A protein surface where a helix runs beside a strand poses a mixed chemical problem: a binder has to cover exposed hydrocarbon while finding partners for the amides, charges and backbone groups that it shields from water. The UPF0102 protein DC083_04190 from Ignatzschineria presented such a site to an antibody Fv. All structures here were computed, and every ranking is a prediction drawn from the modeled interface rather than a measurement.

Target sequence: MTTHKAIGQQGEAIAQNYLIAQGCTILRTNYHSRYGEIDIIAEDSAGVLLFIEVKYRKNEFFASAASSVTSQKLQKIAQTIACYLQQYPTTQPLRIDLITIIGQSPYQIDWLQNITL

Starting Fv: VH: QVQLVQSGAEVKKPGASVKVSCKAFGYNFLAYLMHWVRQAPGQGLEWVGWIFPANGKTRYAQKFQGRVTMTRDTSISTAYMELSRLRSDDTAVYYCARLEHSDGPKLDSWGQGTMVTVSS VL: DIQMTQSPSSVSASVGDRVTIACQASQYIRDNLNWYQQRPGKAPQLLIYKASNLESGVPSRFSGSGSGTDFTLTINSLQPEDFATYYCQQSYRQPYTFGGGTKLEIK

Here is the predicted structure of the unmutated complex.
Amino acid sequence: MTTHKAIGQQGEAIAQNYLIAQGCTILRTNYHSRYGEIDIIAEDSAGVLLFIEVKYRKNEFFASAASSVTSQKLQKIAQTIACYLQQYPTTQPLRIDLITIIGQSPYQIDWLQNITL
Amino acid sequence: QVQLVQSGAEVKKPGASVKVSCKAFGYNFLAYLMHWVRQAPGQGLEWVGWIFPANGKTRYAQKFQGRVTMTRDTSISTAYMELSRLRSDDTAVYYCARLEHSDGPKLDSWGQGTMVTVSS
Amino acid sequence: DIQMTQSPSSVSASVGDRVTIACQASQYIRDNLNWYQQRPGKAPQLLIYKASNLESGVPSRFSGSGSGTDFTLTINSLQPEDFATYYCQQSYRQPYTFGGGTKLEIK
């Protein structure tokens, strides 16, 4: 029960600190709407507002980058972004990104930017 | 409960090195940046650098670049800061502090400090 | 680097007084401003984060306000245990820089 939840929490904290190490500012974590949630909301050094999905994997050979975030998941993320922007209006440019974390320390961390394209 | 416990006070001569330890309790050591901040007697707080325990990545303040090395031992949840070629103006209390960031970045837990005295 | 200017550098006040400490950033930092309390001989302790949020266990007589570049820490009814040095810190852009400190002395 707690092992799966603890692994997810470790992955999200690692992704947050990775973004900080890359020069980003974390604005919110685990923002919820009735449509879904966004794991991390951050701002990069250029002022782009980032909406980030985090995936943790121990070592999966059959997964691809395309299968990591489905079109249905992207739709739920977009709906949740709309809720966020009603609550926190902005003129900043927006982007949806993916962070994947593989293995154990030292972790393999990949930041895939602009996954809506 | 988050707790950071540092090694004891050190007295060093100029030109020597010092290695300060910071053992973490009560949280996932791998998941949070560990900052090092120093304070010379009667002075303010000065950032030295940070280490990310998950992958060992570091960032150092410019003035310490080339003299400071930060490491960690993940098996015992311990971070280390080593400062070499010590000078009298390195006399300070050295703190480790955890960066927490769920609602904006902040140093929410600090070690008790390690006094490093550099004197001839 | 973003420079943080605190004023005053020191203040003396009586128990029960209201004390205000100012912190100014050299550029826009949103509300990413933290306040730390450091009692003599002790490590700093987080007091307020993100300009106005009290850390758990901090008395309600402490409050913070501001955004952008100008921030304040207020103690509404000064107590003897509030004798300490107070530091602001911006956490918007690395390196996260500290103000020079304000020493509060209680008469």

Numbering runs sequentially along each chain and follows no antibody scheme. Antibody residues are marked VH or VL, and unmarked residues belong to the target. At the start, the VH loops lay mainly along the helix from Q10 to A21, while the VL loops met T25, L27 and E43 on the strands. Each variant was made from, and compared with, the best design up to that point, called the baseline.

VH A54I, in CDR-H2, ranked far higher than the starting design and became the baseline. Alanine had rested against Y107 alone, whereas isoleucine also reached I14 and I109. These residues form a nonpolar patch between helix and strand, and the larger, branched side chain probably covered surface that a methyl group had left exposed.

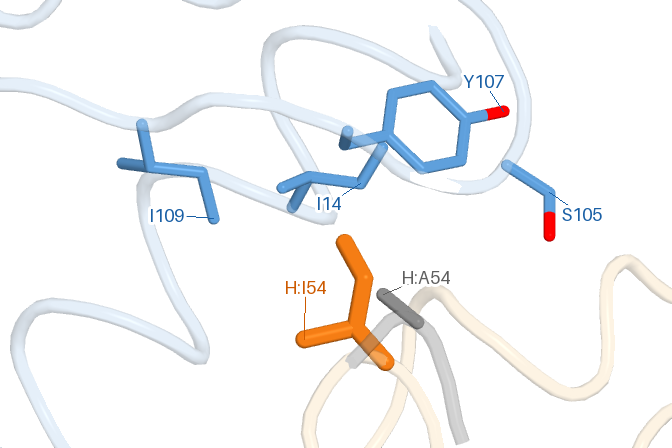
VH A54I is shown with the old side chain in gray, the new one in orange, and target residues I14, S105, Y107 and I109 in blue. Dashes in these pictures mark polar contacts in a single prediction; only those that persist from model to model count as bonds in the text.

With VH H101Y, in CDR-H3, the design ranked far lower, and histidine was kept. Both rings lay against A13, Q16, N17 and I20, but tyrosine did not reproduce the hydrogen bonds to Q16 and N17. The backbone of VH S102 also lost its bond to T29. Covering the target's amides without pairing them was the likely cost.

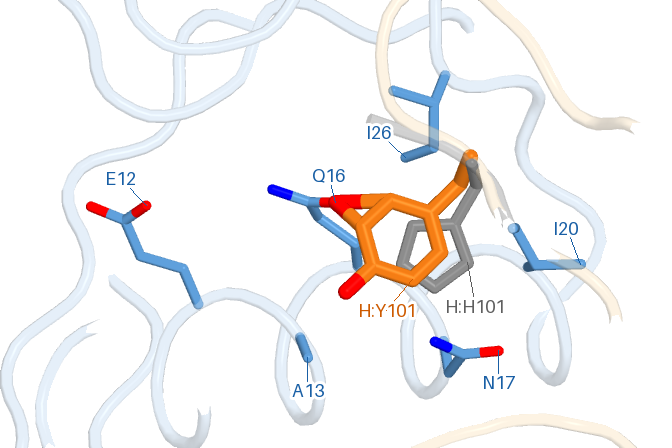
VH H101Y is shown among target residues A13, Q16, N17 and I20.

The pair VH L33Y + VH S102R ranked far lower and was set aside. In the baseline, the CDR-H1 leucine sat against N17 and I20 and bonded to N17 through its backbone, while the backbone of the CDR-H3 serine bonded to T29. The variant could not be placed reliably on the target, so its contacts are unknown. Tyrosine may have crowded the helix, but the arginine could also have been responsible.

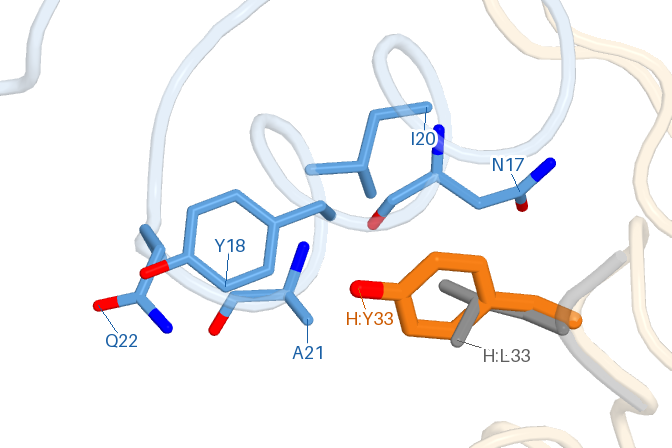
VH L33Y is overlaid on the earlier design's pose, beside target residues N17, Y18, I20 and A21.

VH Y32W + VL Y92I ranked far lower, leaving the baseline in place. Tryptophan met A13 as tyrosine had. In CDR-L3, isoleucine kept the backbone bond to T25 but gave up the ring's packing against T25 and E43 and its hydrogen bond to E43. VL R30 and VL K50 also lost contacts with L27, and VH K57 lost its bond to A21. These losses cast more suspicion on the VL substitution, although neither was tested alone.

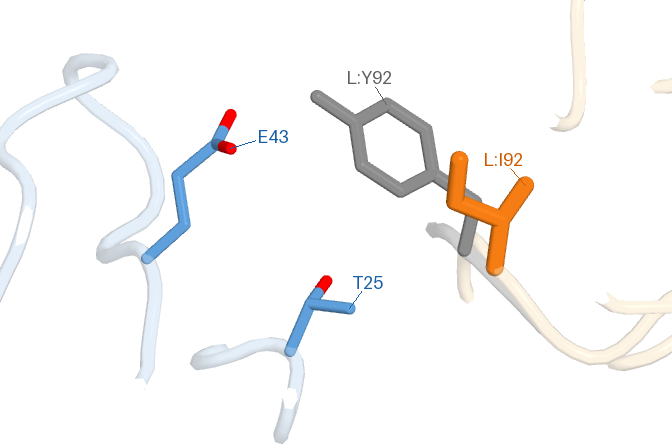
VL Y92I is shown beside target residues T25 and E43.

Combining VH P105M + VL Y92R gave a variant that ranked far lower and was not retained. Methionine lay against I20, T25 and I26, where the CDR-H3 proline had only grazed the surface. Arginine kept the backbone bond to T25 and formed a salt bridge with E43, but lacked the tyrosine's packing. Meanwhile VL R30 lost its own bridge to E43, VL K50 its bond to L27, and VH I54 its contact with I109. The new charge may simply have displaced an existing partner of E43, though the two effects cannot be separated.

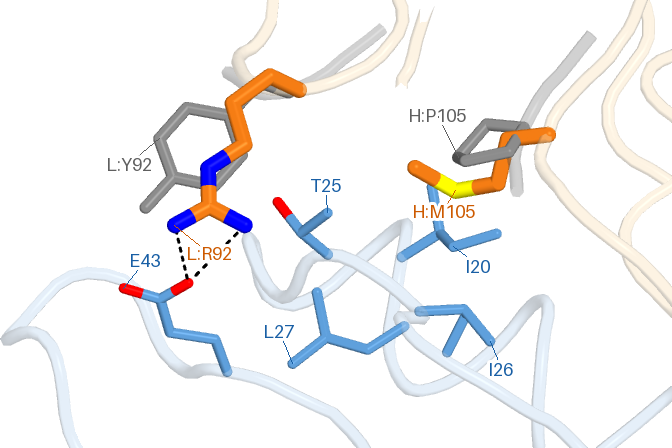
VL Y92R and VH P105M are shown with target residues I20, T25, I26, L27 and E43.

VH Y32H + VL N32H ranked higher, and both histidines entered the baseline. In CDR-L1, asparagine had only skimmed T25 and I26, whereas histidine bonded to the I26 backbone and lay against L27. The VH histidine touched A13 more lightly than tyrosine had. Elsewhere, VH N28 gained a bond to Y107 and VH P105 settled against I20, while VL Y92 stopped packing against E43. An imidazole offers both a polar edge and a flat face, which plausibly suited the strand, but the gain belongs to the pair.

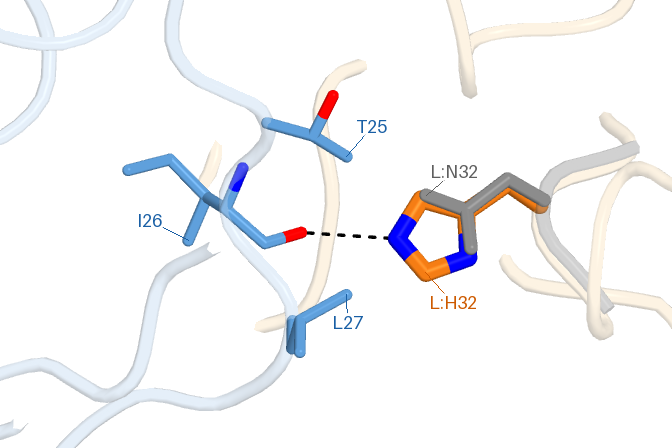
VL N32H is shown beside target residues T25, I26 and L27.

On that background, VH H101T ranked higher and was carried forward. Threonine preserved hydrogen bonding to Q16 and N17 and packing against Q16 and I20, while giving up the histidine's packing against N17 and its bond to that residue's backbone. New bonds joined VH N28 to Q10 and the VH S102 backbone to Q16. Together with the tyrosine result, this suggested a preference for a compact side chain able to pair with the helix amides.

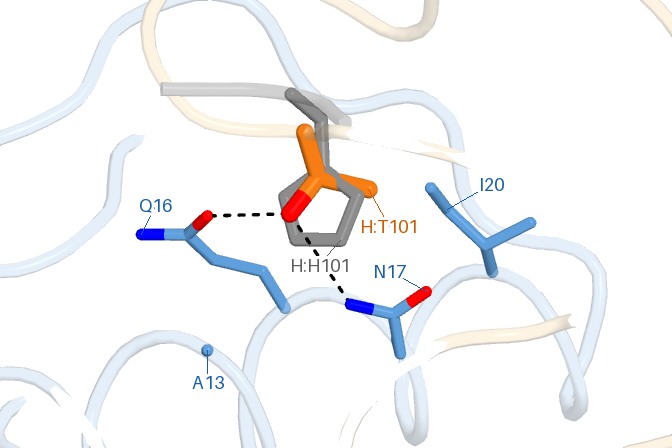
VH H101T is shown with target residues A13, Q16, N17 and I20.

VH L30E left the ranking about where it was, and leucine stayed. Glutamate still lay against Y107 and replaced packing against S105 with a hydrogen bond. That bond may have roughly repaid the cost of partly removing a carboxylate from water.

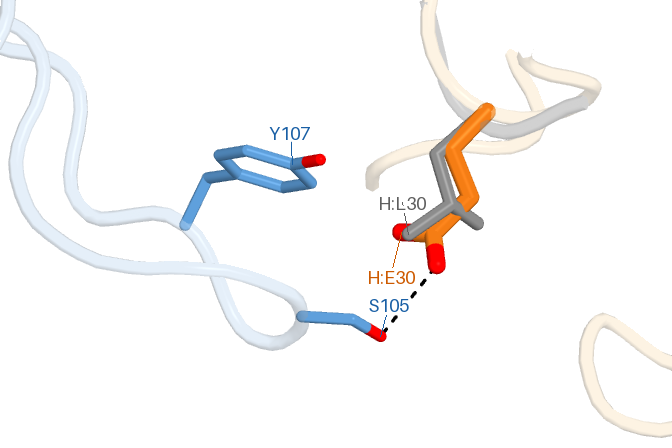
VH L30E is shown next to target residues S105 and Y107.

The variant VH H32S + VH F52V ranked far lower and was dropped. Histidine and serine both made only marginal contact. The CDR-H2 phenylalanine, however, had spread across N17, Y18 and A21, and valine scarcely reached A21. Also lost were the bonds from VH N28 to Y107 and from VH T101 to N17, and the packing of VH L33 against I20. Removal of the ring is the likelier cause, though it was not isolated.

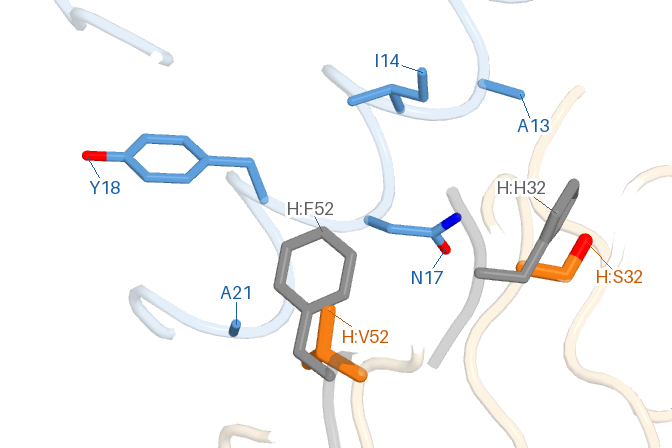
VH F52V and VH H32S are shown with target residues A13, I14, N17, Y18 and A21.

VH N28Q + VH A31K, both in CDR-H1, ranked about level with the baseline and were not adopted. Lysine kept the backbone bond to N17, added a bond to the Q10 backbone and lay along I14. Glutamine lost the asparagine's bonds to Q10 and Y107, and VH L30 came away from S105 and Y107. Gains and losses may have canceled.

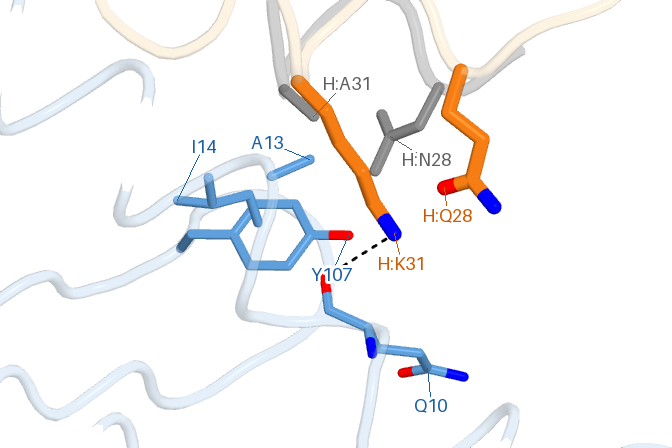
VH A31K and VH N28Q are shown with target residues Q10, A13, I14 and Y107.

VL S91M made no appreciable difference to the rank, so serine remained. Either side chain only brushed T25. Around it, the VH S102 backbone switched from Q16 to T29, VL H32 gained contact with T25, and VH T101 and VH P105 eased off I20. The added hydrocarbon itself found no new target surface to cover.

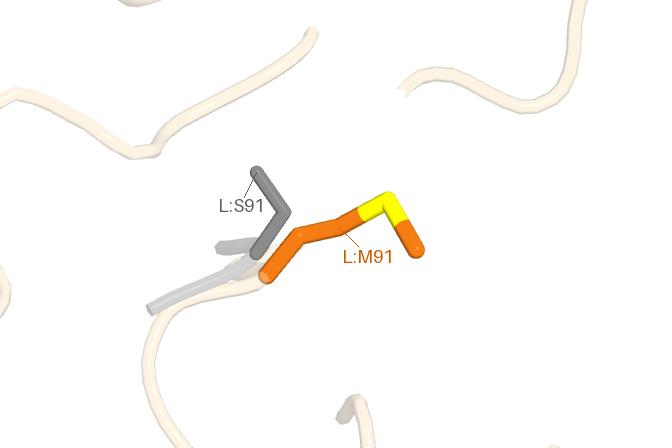
VL S91M is shown with no target residue near enough to be drawn.

With VH L33H the design ranked about the same, and the baseline stood. Histidine preserved the leucine's contacts with N17 and I20, added a bond to the N17 backbone and reached A21. Against this, VH N28 lost its bond to Y107 and VH L99 its contact with I20. The position apparently had room for a small ring but drew no net benefit from it.

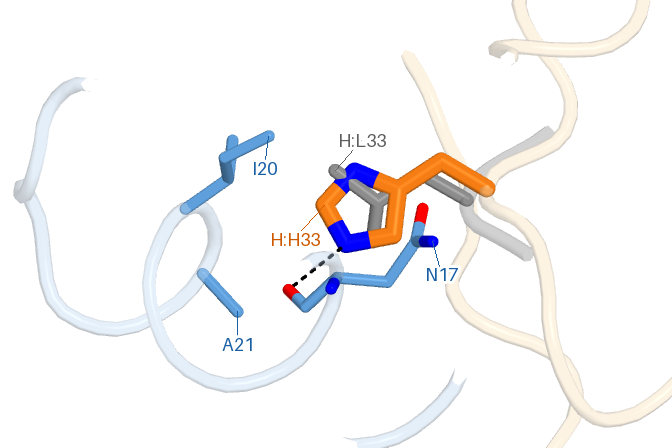
VH L33H is shown beside target residues N17, I20 and A21.

The charge reversal VL R93D ranked on a par with the baseline and was not kept. Arginine had made a hydrogen bond to T25 and a salt bridge to E43, while aspartate made no lasting contact. The contacts do not explain why this cost so little, although exposed ion pairs often contribute little because water competes for both partners.

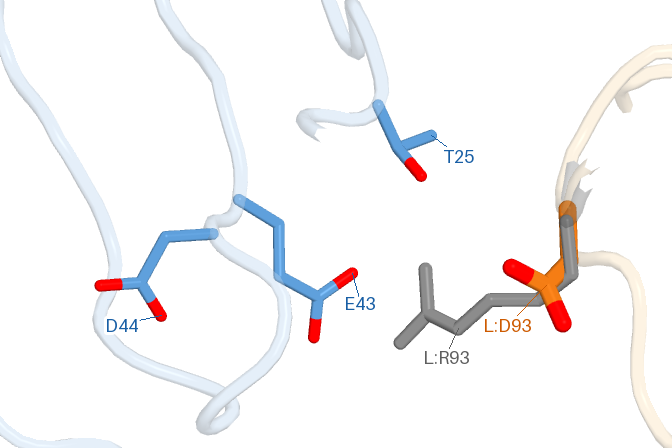
VL R93D is shown with target residues T25, E43 and D44.

VH S102T scarcely moved the ranking, and serine was retained. The bond to Q16 persisted, as might be expected of a contact made by the backbone. Neighboring VH D103 gained a hydrogen bond to T29 without evident benefit.

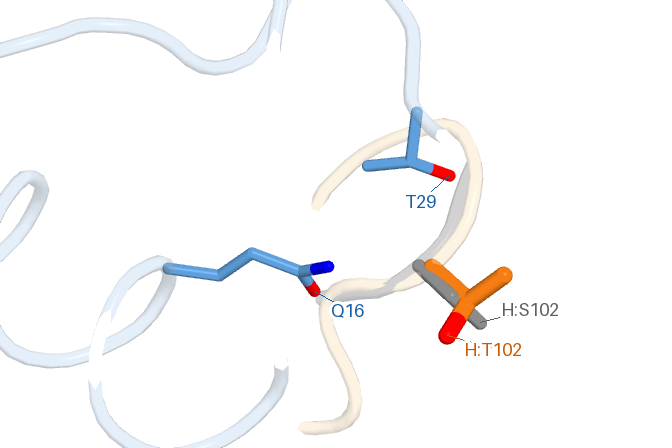
VH S102T is shown with target residues Q16 and T29.

For VL R93T the rank was essentially unchanged, and the baseline stayed as it was. Like aspartate, threonine gave up the interactions with T25 and E43 and put nothing in their place. The two variants together suggested that this arginine added little to predicted binding.

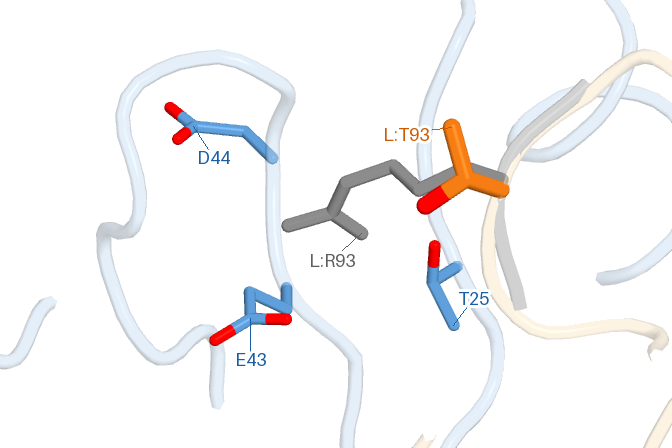
VL R93T is shown near target residues T25, E43 and D44.

VH L30E + VH P105Q ranked close to the baseline and did not replace it. Glutamate again bonded to S105 and lay against Y107. Glutamine kept the proline's contact with I20, extended to I26 and bonded to its backbone, while the VH S102 backbone traded Q16 for T29. Since VH L30E had been neutral alone, the glutamine appeared roughly neutral too. Its tolerance hinted that side-chain length at VH 105 was not what had hurt the earlier methionine pair.

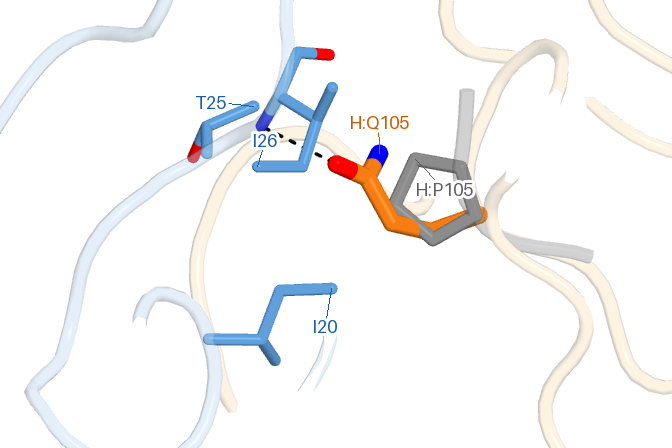
VH P105Q is shown beside target residues I20, T25 and I26.

VL Y96M ranked neither clearly higher nor lower, and tyrosine was kept. The CDR-L3 ring had only grazed I20, and methionine made no persistent contact. VL R93 lost its bond to T25, which had already seemed dispensable.

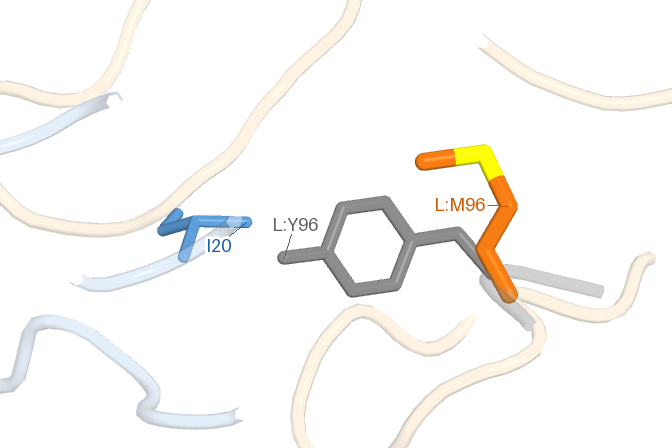
VL Y96M is shown near target residue I20.

The best design overall carried VH Y32H + VH A54I + VH H101T + VL N32H. It ranked far higher than the start, and its interface was predicted with confidence.

Final Fv: VH: QVQLVQSGAEVKKPGASVKVSCKAFGYNFLAHLMHWVRQAPGQGLEWVGWIFPINGKTRYAQKFQGRVTMTRDTSISTAYMELSRLRSDDTAVYYCARLETSDGPKLDSWGQGTMVTVSS VL: DIQMTQSPSSVSASVGDRVTIACQASQYIRDHLNWYQQRPGKAPQLLIYKASNLESGVPSRFSGSGSGTDFTLTINSLQPEDFATYYCQQSYRQPYTFGGGTKLEIK

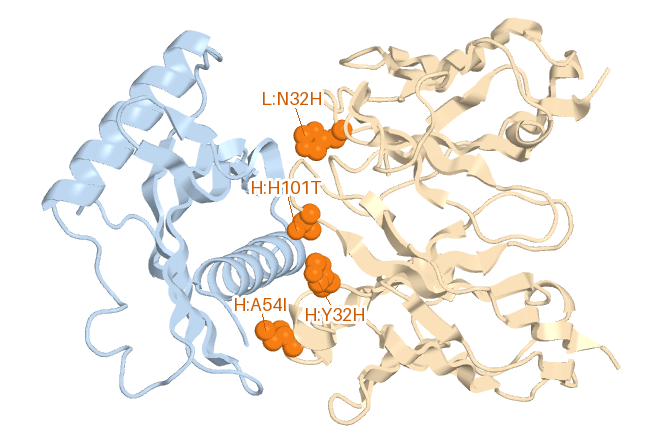
The whole final complex is shown with the target in pale blue, the Fv in pale orange, and the side chains that differ from the start as orange spheres.

For this target, the predictions favor nonpolar coverage around the helix combined with hydrogen bonds to its amides. The clearest preferences are a branched hydrophobic residue such as isoleucine at VH 54, spanning I14, Y107 and I109, and a compact polar residue such as threonine at VH 101, pairing with Q16 and N17. Paired substitutions give less direct support for an aromatic ring at VH 52 across N17, Y18 and A21, for tyrosine at VL 92 beside T25 and E43, and for histidines at VH 32 and VL 32, the latter meeting the strand at I26 and L27. VH 33 accepts leucine or histidine over N17 and I20, while VH 30, VL 91, VL 93 and VL 96 tolerate the replacements tried. The predictions disfavor tyrosine at VH 101 and, less certainly, tyrosine at VH 33 or removal of the rings at VH 52 and VL 92. They give little reason to add a hydrogen bond or salt bridge at the expense of existing packing.